Questions for a Loop: Designing a Minibinder Against a DUF306 Domain

What belongs opposite a leucine that sits in a loop, with a proline and a valine a few residues before it and a cysteine just after? That leucine is the most heavily used contact point on this target, a DUF306 domain-containing protein from Acinetobacter. The binder is a minibinder of 94 residues, and its first two helices do the work at the interface.

Target sequence: MKIKYLVLALLPLSLMACHKMQNETDNVVSQVNTSAEENLSEYNWTYQGAKASKPLVLSFAADQKLSIETGCNSQGGTWKVEGNTIVTSPLVSTLMACVDNDLKKQEDLSIEVFSEKKVPFEISTVNDQAILTVTDSKGQKHVFAGTKLSANS
Starting design: SLEAYYDYVMRRVMRINDRIIRYVERVFAQEFSEEDKREIQKLFIKLKKLINKLVLKLDELDKEVTEKTLDEIVKIAKKMEKILDKLEKVLARN

In silico complex, binder last:
Amino acid sequence: MKIKYLVLALLPLSLMACHKMQNETDNVVSQVNTSAEENLSEYNWTYQGAKASKPLVLSFAADQKLSIETGCNSQGGTWKVEGNTIVTSPLVSTLMACVDNDLKKQEDLSIEVFSEKKVPFEISTVNDQAILTVTDSKGQKHVFAGTKLSANS
Amino acid sequence: SLEAYYDYVMRRVMRINDRIIRYVERVFAQEFSEEDKREIQKLFIKLKKLINKLVLKLDELDKEVTEKTLDEIVKIAKKMEKILDKLEKVLARN
């Protein structure tokens, strides 16, 4: 007797890359700050916390689509910035079985941090690496490393 | 017979899997109100827990086919079907 696997349909999640020109003058205290939304949308953000066999990756598309790859599943919703917070919709997800404990923890973390939340965040640069730090509803910080999205491949 | 019961249970599981595929496709193909997204997420969380339990029971069944394991799979399948019925109602609302 043979066992059939549960197979779930996956829908592709679209990513949008944004390109921005900056003007710099001798007296600019900072770059002309576009919104934090443009900074968020310029990168894929890879979780730097606990290791798992597949990465946890965030994408904040310019059309306000939030996409999250948890390793087992893809999650989708919407995002916007209000002040120093990312405001998110409830997330929907693909339904692949997820029995690896570390990947299950990644899925749980993703929901706890980003589903229907107001998420305090900060973007900084360390050694030319963009760093996204978010604070979850329990006050714990989570660190993501940015990989610049290419608009010109 | 045990073989007839196994075949019945596996056909039921395959029908559940087909429903899941269709419902996930519908969820990603359309826009929902925030309230409906919240309800869909709640149902998906419950369904995901049952999917994970089902896969582990299917692994047991692959090692040894027993009526006990088939009975446990049927219990999981009934819970999944109830959740899928609720999900259909949400999806039918648009």
């Amino acid at each position: 007797m043979k066992i059939k696997y549960l197979v779930l349909a996956l829908l592709p999640l679209s990513l949008m890359a944004c390109h921005k020109m900056q003007n710099e003058t001798d007296n600019v205290v900072s770059q002309v700050n576009t919104s934090a939304e443009e900074n968020l949308s310029e990168y894929n953000w890879t979780y730097q916390g606990a290791k798992a066999s597949k990465p946890l990756v965030l994408s904040f598309a310019a059309d306000q689509k939030l996409s999250i790859e948890t390793g087992c599943n893809s999650q989708g919703g919407t995002w916007k910035v209000e002040g120093n917070t990312i405001v998110t919709s409830p997330l929907v997800s693909t339904l692949m079985a997820c029995v690896d404990n570390d990947l299950k923890k990644q899925e749980d973390l993703s929901i706890e941090v980003f589903s229907e939340k107001k998420v305090p965040f900060e973007i900084s640069t360390v050694n030319d690496q963009a760093i996204l730090t978010v604070t979850d509803s329990k006050g714990q910080k989570h660190v993501f490393a940015g990989t610049k999205l290419s608009a010109n491949s | 017979s045990l073989e007839a019961y196994y075949d019945y249970v596996m056909r039921r599981v395959m029908r559940i899997n087909d429903r899941i595929i269709r419902y996930v496709e519908r969820v990603f193909a359309q826009e929902f109100s925030e309230e409906d997204k919240r309800e869909i997420q709640k149902l998906f969380i419950k369904l995901k827990k049952l999917i994970n339990k089902l896969v582990l029971k299917l692994d047991e069944l692959d090692k040894e086919v027993t009526e006990k394991t088939l009975d446990e799979i049927v219990k999981i399948a009934k819970k999944m079907e109830k959740i899928l019925d609720k999900l259909e109602k949400v999806l039918a609302r648009n």

How far can the answers below be trusted? The structures and the outcomes alike are computed, not measured, so whether any of these designs really binds is unknown. The target's first residues also resemble a bacterial lipoprotein signal peptide, which cells normally cut off, so contacts there deserve extra caution.

What does the starting design offer? Its helix 1 sets Ile20, Val24, Val27 and Phe28 against the target's loop from Val92 to Leu95. Its helix 2 runs along the same loop, with Arg38 paired to the target's Glu116, Lys48 paired to the target's Glu107, and Asn52 hydrogen-bonded to the backbone of the target's Cys98. Each design below changes one binder residue of the running best.

1. Phe44 of helix 2 rests on the target's Ser93 and Leu95; what happens with a polar side chain there, Phe44→Gln? This substitution ranks far better than the start, and it becomes the running best. Phe44 offers the loop only its greasy ring. Gln44 still touches Ser93 and Leu95, and its side chain adds a hydrogen bond to the backbone of Ser93. The likely reason is that glutamine can satisfy the loop's polar backbone while still covering the leucine. Nearby, the binder's Tyr23 gains contact with Leu95 as Leu47 loses it.

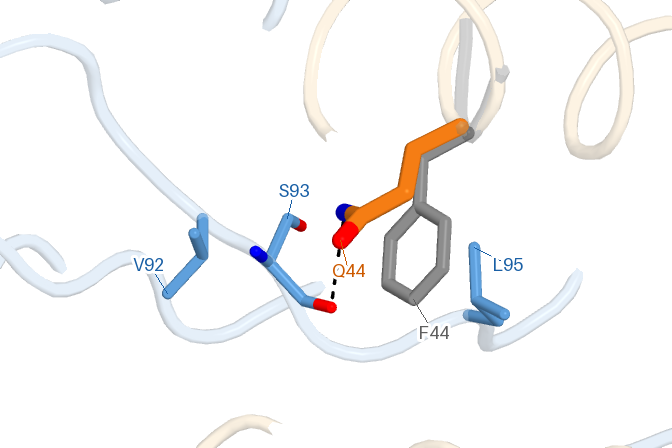
Phe44→Gln, with the old side chain in gray, the new one in orange and the target's Val92, Ser93 and Leu95 in blue. The close-ups each come from a single predicted structure, whose polar contacts are dashed; a bond that most other predictions lack is treated as absent in the text.

2. If a polar residue can sit at position 44, can a longer, positively charged one, Gln44→Arg? It is predicted to bind far worse, so Gln44 stays. Gln44 holds the backbone of Ser93 and lies against Ser93 and Leu95. With arginine, the model no longer settles on a trustworthy placement, so there are no new contacts to interpret. The extra length and the charge may both be unwelcome here, but the prediction cannot separate them.

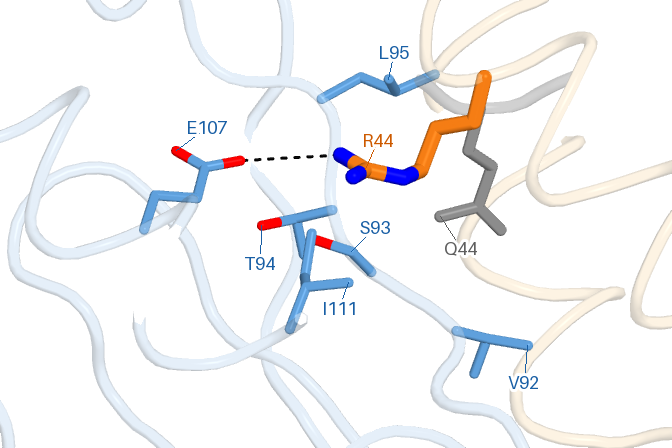
Gln44→Arg, shown with the target's Val92, Ser93, Thr94, Leu95, Glu107 and Ile111.

3. Val27 of helix 1 touches the target's Val92; would a much larger aromatic side chain, Val27→Trp, be a good exchange? By the score it is far inferior, and the running best is unchanged. Trp27 actually reaches more of the loop, touching Val92, Ser93 and Leu95, and Gln44 now meets Val92 too. In return, Phe28 loses its contact with the target's Leu15. The bulk of tryptophan is probably too much for a space that valine fills, and the case shows that wider contact need not mean a better predicted binder.

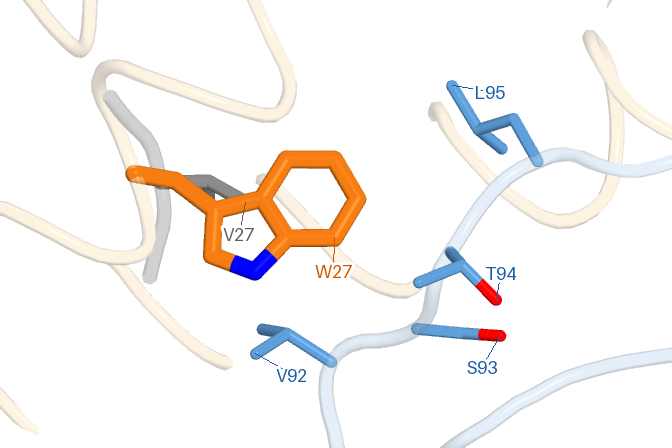
Val27→Trp, shown with the target's Val92, Ser93, Thr94 and Leu95.

4. Glu34 of helix 2 lies against the target's Ser89, but close to Glu116, which carries the same negative charge; what does a small neutral residue do, Glu34→Ser? The two designs rank about level, and Glu34 is kept. Ser34 gives up the contact with Ser89 and only grazes Pro90, while the like charges are no longer neighbors. Perhaps the lost contact and the eased repulsion offset each other.

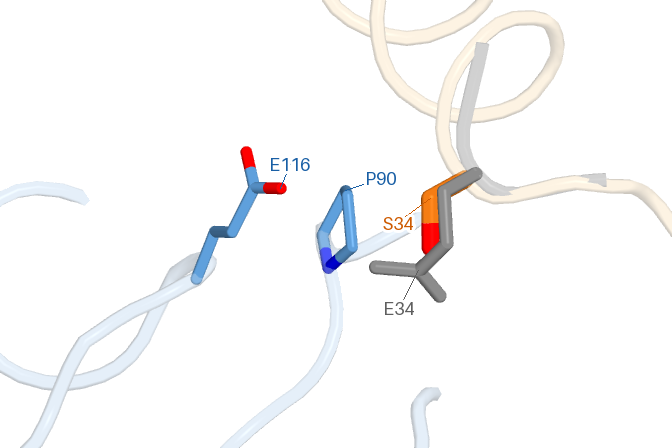
Glu34→Ser, with the old binder laid onto the new pose, beside the target's Pro90 and Glu116.

5. A few residues along, Arg38 forms a salt bridge with that same Glu116; can a short greasy side chain stand in, Arg38→Val? The substitution is expected to hurt, and arginine remains. Val38 has no charge to offer and makes only slight contact with Pro90 and Glu116. Losing the pairing of opposite charges is the simplest explanation. Other contacts change as well: Ile40 leaves Val92, and Gln44 no longer lies against Ser93 and Leu95, though the binder's Leu56 picks up the target's Val99.

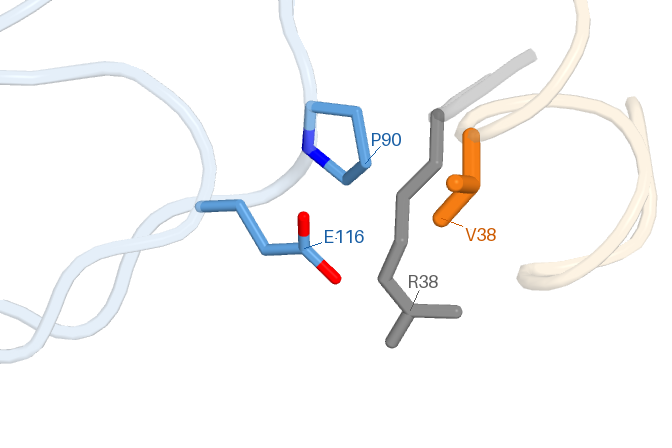
Arg38→Val, shown with the target's Pro90 and Glu116.

6. Phe28 of helix 1 nestles among the target's Leu15, Val92, Ser93 and Thr94; could a small polar residue, Phe28→Asn, hold this spot through hydrogen bonding? It ranks far worse, and the running best keeps its phenylalanine. Asn28 does form a hydrogen bond to the backbone of Leu15, but the broad contact with Val92, Ser93 and Thr94 is gone. A small polar side chain probably cannot replace the greasy surface of the ring. The damage spreads, too: Asn17 loses its hydrogen bond to the backbone of Leu6, Val24 its contact with Thr94, and Val27 its contact with Val92.

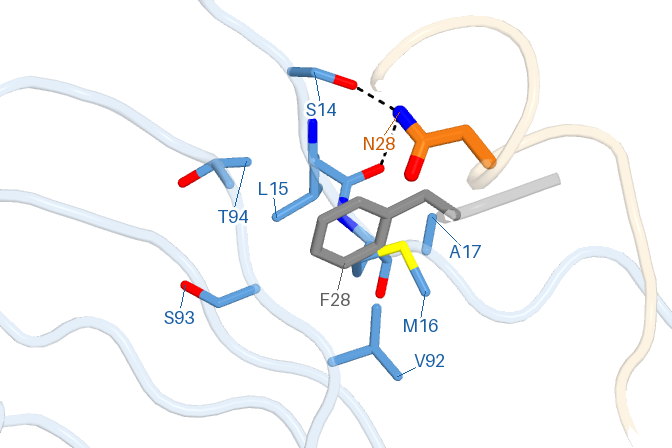
Phe28→Asn, shown with the target's Ser14, Leu15, Met16, Ala17, Val92, Ser93 and Thr94.

7. What if the ring is kept and only a hydroxyl is added, Phe28→Tyr? This design, too, is predicted to bind far worse, and Phe28 stays. Tyr28 keeps its touch on Thr94 but loses Leu15, Val92 and Ser93, while Val24 again leaves Thr94. An aromatic ring alone is evidently not enough in the model; the added polar group is probably a poor match for these largely greasy surroundings.

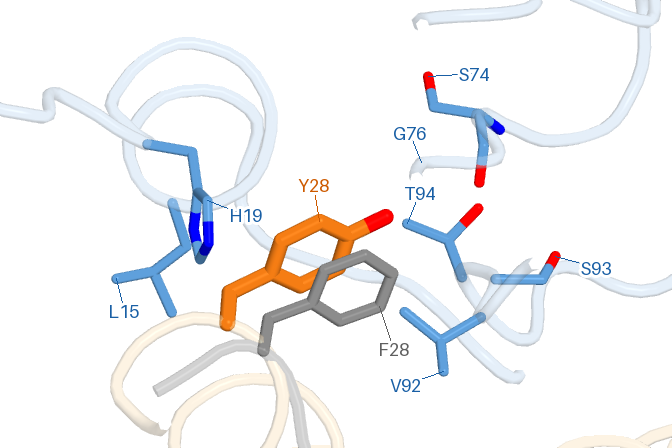
Phe28→Tyr, shown with the target's Leu15, His19, Ser74, Gly76, Val92, Ser93 and Thr94.

8. Gln41 of helix 2 hydrogen-bonds to the backbone of the target's Leu91 and to Ser115; does it matter if the side chain keeps its size but gains a negative charge, Gln41→Glu? It ranks better, and Glu41 joins the running best. Both hydrogen bonds survive, and Glu41 also lies against Pro90. A charged side chain may hydrogen-bond more strongly, though the contacts do not prove that this is the cause. Elsewhere, the binder's Glu31 forms a salt bridge with the target's Lys65, and Gln44 gains Val92.

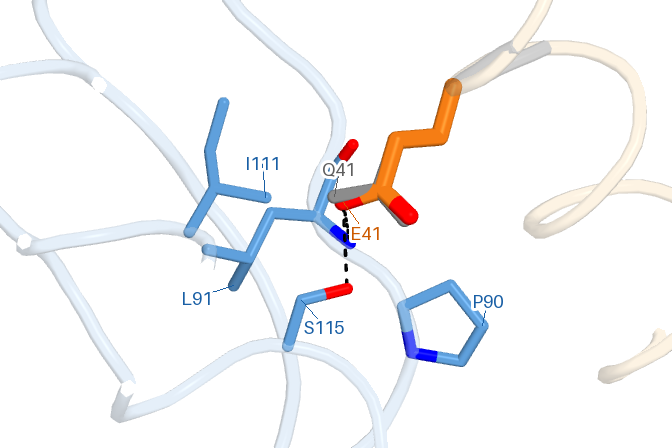
Gln41→Glu, shown with the target's Pro90, Leu91, Ile111 and Ser115.

9. Lys37 of helix 2 rests on the target's Pro90; what follows from reversing its charge, Lys37→Glu? The substitution is inferior by the score, so lysine is retained. Glu37 still touches Pro90 and even gains a salt bridge with the target's Lys20. Phe28 also picks up Met16, but the Glu31 to Lys65 salt bridge and the contact between Gln44 and Val92 both disappear. A negative charge may simply suit the surroundings of this proline poorly, since the new salt bridge does not rescue the design.

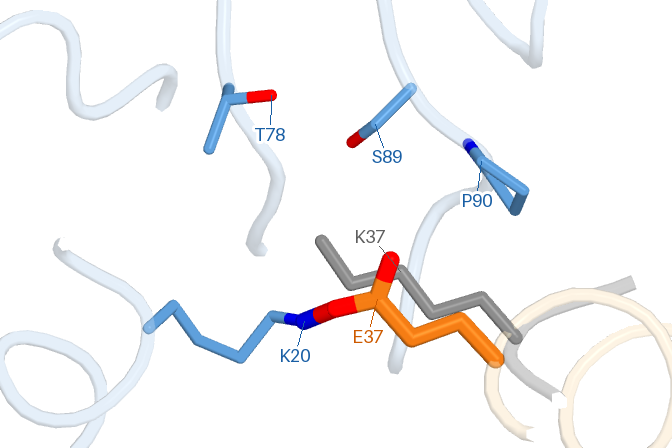
Lys37→Glu, shown with the target's Lys20, Thr78, Ser89 and Pro90.

10. Ile20 of helix 1 sits on the target's Leu95; would a large aromatic residue cover that leucine better, Ile20→Trp? It is predicted to bind worse, and isoleucine remains. Trp20 touches both Leu8 and Leu95 and adds a hydrogen bond to the backbone of Leu95. Yet the whole pose shifts: Glu31 loses Lys65, Gln44 loses Val92, and Val55 loses Ala97, while Leu58 gains Leu8. The likeliest reading is that tryptophan's size pushes the binder out of a better arrangement.

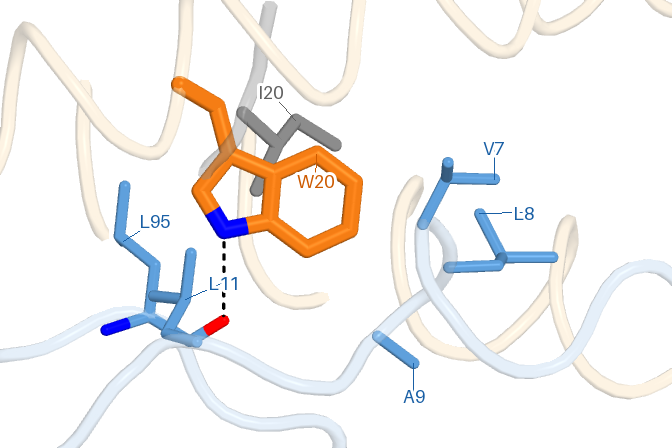
Ile20→Trp, shown with the target's Val7, Leu8, Ala9, Leu11 and Leu95.

11. Returning to position 37, what does a long side chain with no charge do against Pro90, Lys37→Met? It ranks better, and Met37 is carried forward. Met37 keeps Pro90 and also reaches Ser89. An uncharged, greasy chain probably suits the proline better than either lysine or glutamate. The salt bridge between Glu31 and Lys65 is lost here as well, so that pairing does not seem decisive.

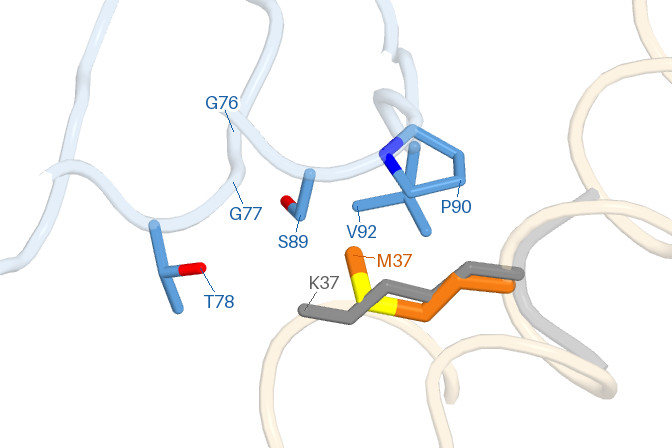
Lys37→Met, shown with the target's Gly76, Gly77, Thr78, Ser89, Pro90 and Val92.

12. Near the start of helix 1, Met10 only brushes the target's Met1; does a branched greasy residue find more to hold, Met10→Leu? The prediction shows practically no difference, so Met10 is kept. Leu10 makes an equally faint contact, now with Tyr5, while Phe28 gains Met16. One greasy side chain has replaced another at the fringe of the interface, which would explain the small effect.

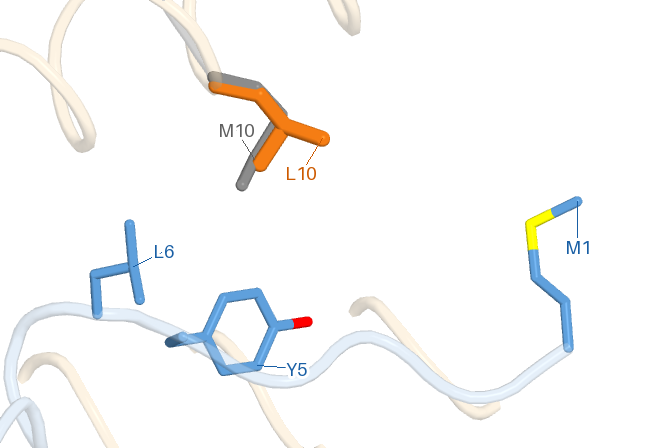
Met10→Leu, shown with the target's Met1, Tyr5 and Leu6.

13. Ile21 of helix 1 lies against the target's Leu10; what changes if it is trimmed slightly, Ile21→Val? The design ranks on a par with the running best, which stands. Val21 touches Ala9 in place of Leu10. The two side chains are close in size and equally greasy, so a neutral result is unsurprising.

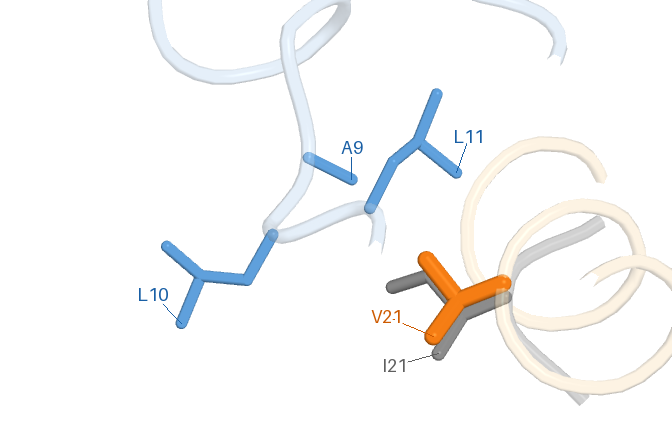
Ile21→Val, shown with the target's Ala9, Leu10 and Leu11.

14. Leu47 of helix 2 has only a marginal contact with the target's Leu95; is its bulk needed, Leu47→Ala? Cutting it back is expected neither to help nor to hurt, and Leu47 remains. Ala47 keeps the same marginal contact. Leu95 is already covered by other binder residues, so this position probably adds little.

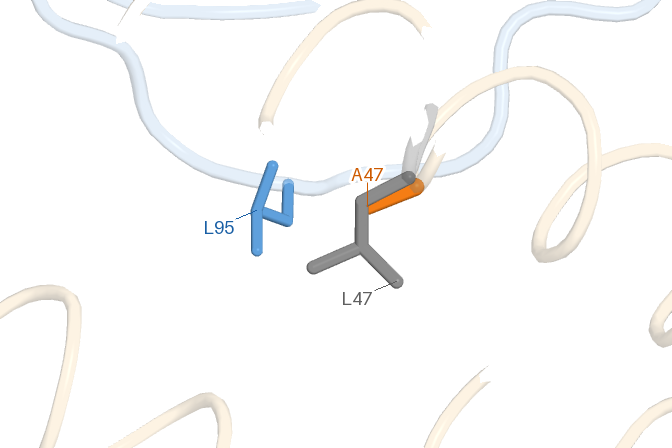
Leu47→Ala, shown with the target's Leu95.

15. Leu58, far along helix 2, grazes the target's Ile3; can an aromatic residue with a hydroxyl do more, Leu58→Tyr? It scores about the same, and leucine is kept. Tyr58 makes a firmer contact, with Val7, but the pose shifts along with it. The contacts do not show why the gain fails to register.

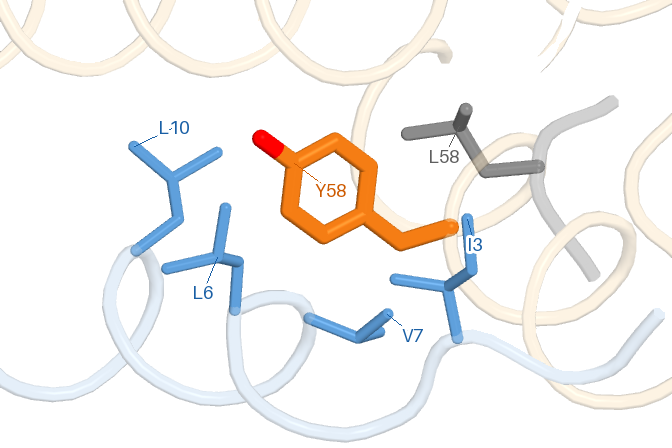
Leu58→Tyr, shown with the target's Ile3, Leu6, Val7 and Leu10.

Which design finishes best? It is the one carrying Gln44, Glu41 and Met37, and it ranks far better than the start.

Final design: SLEAYYDYVMRRVMRINDRIIRYVERVFAQEFSEEDMREIEKLQIKLKKLINKLVLKLDELDKEVTEKTLDEIVKIAKKMEKILDKLEKVLARN

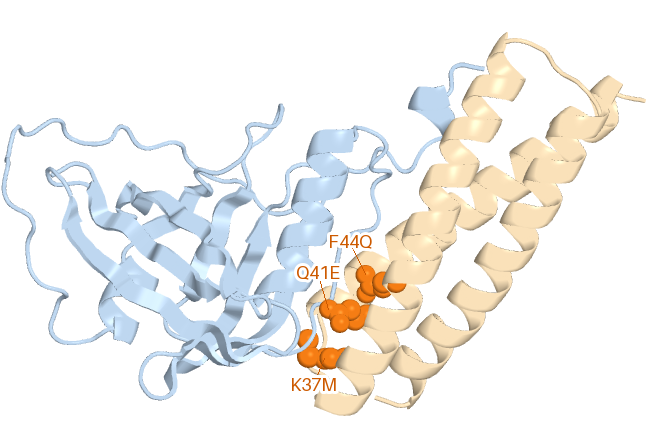
The whole final complex, with the target in pale blue, the binder in pale orange and the side chains that differ from the start as orange spheres.

What, then, does this target want from a binder? The predictions favor two helices laid along the loop from Ser89 to Val99, with greasy side chains of the right size on helix 1. Position 28 wants phenylalanine, since both asparagine and tyrosine rank far worse. Positions 20 and 27 favor isoleucine and valine over tryptophan, even where tryptophan touches more of the target.

And on helix 2? Position 44 favors a neutral polar side chain that can reach the backbone of Ser93, with glutamine ahead of phenylalanine and arginine. Position 41 favors glutamate over glutamine, near Leu91 and Ser115. Position 37, against Pro90, favors uncharged methionine over lysine or glutamate. Position 38 favors an arginine to pair with Glu116. Lys48, paired with Glu107, and Asn52, bonded to the backbone of Cys98, persist in the final model but were never varied, so their value is only inferred.

What is best avoided? The predictions advise against oversized aromatics on helix 1, polar groups in place of Phe28, and trading away the charge pairing at Glu116. Positions 10, 21, 34, 47 and 58 tolerate the substitutions tried, which makes them reasonable places to adjust other properties.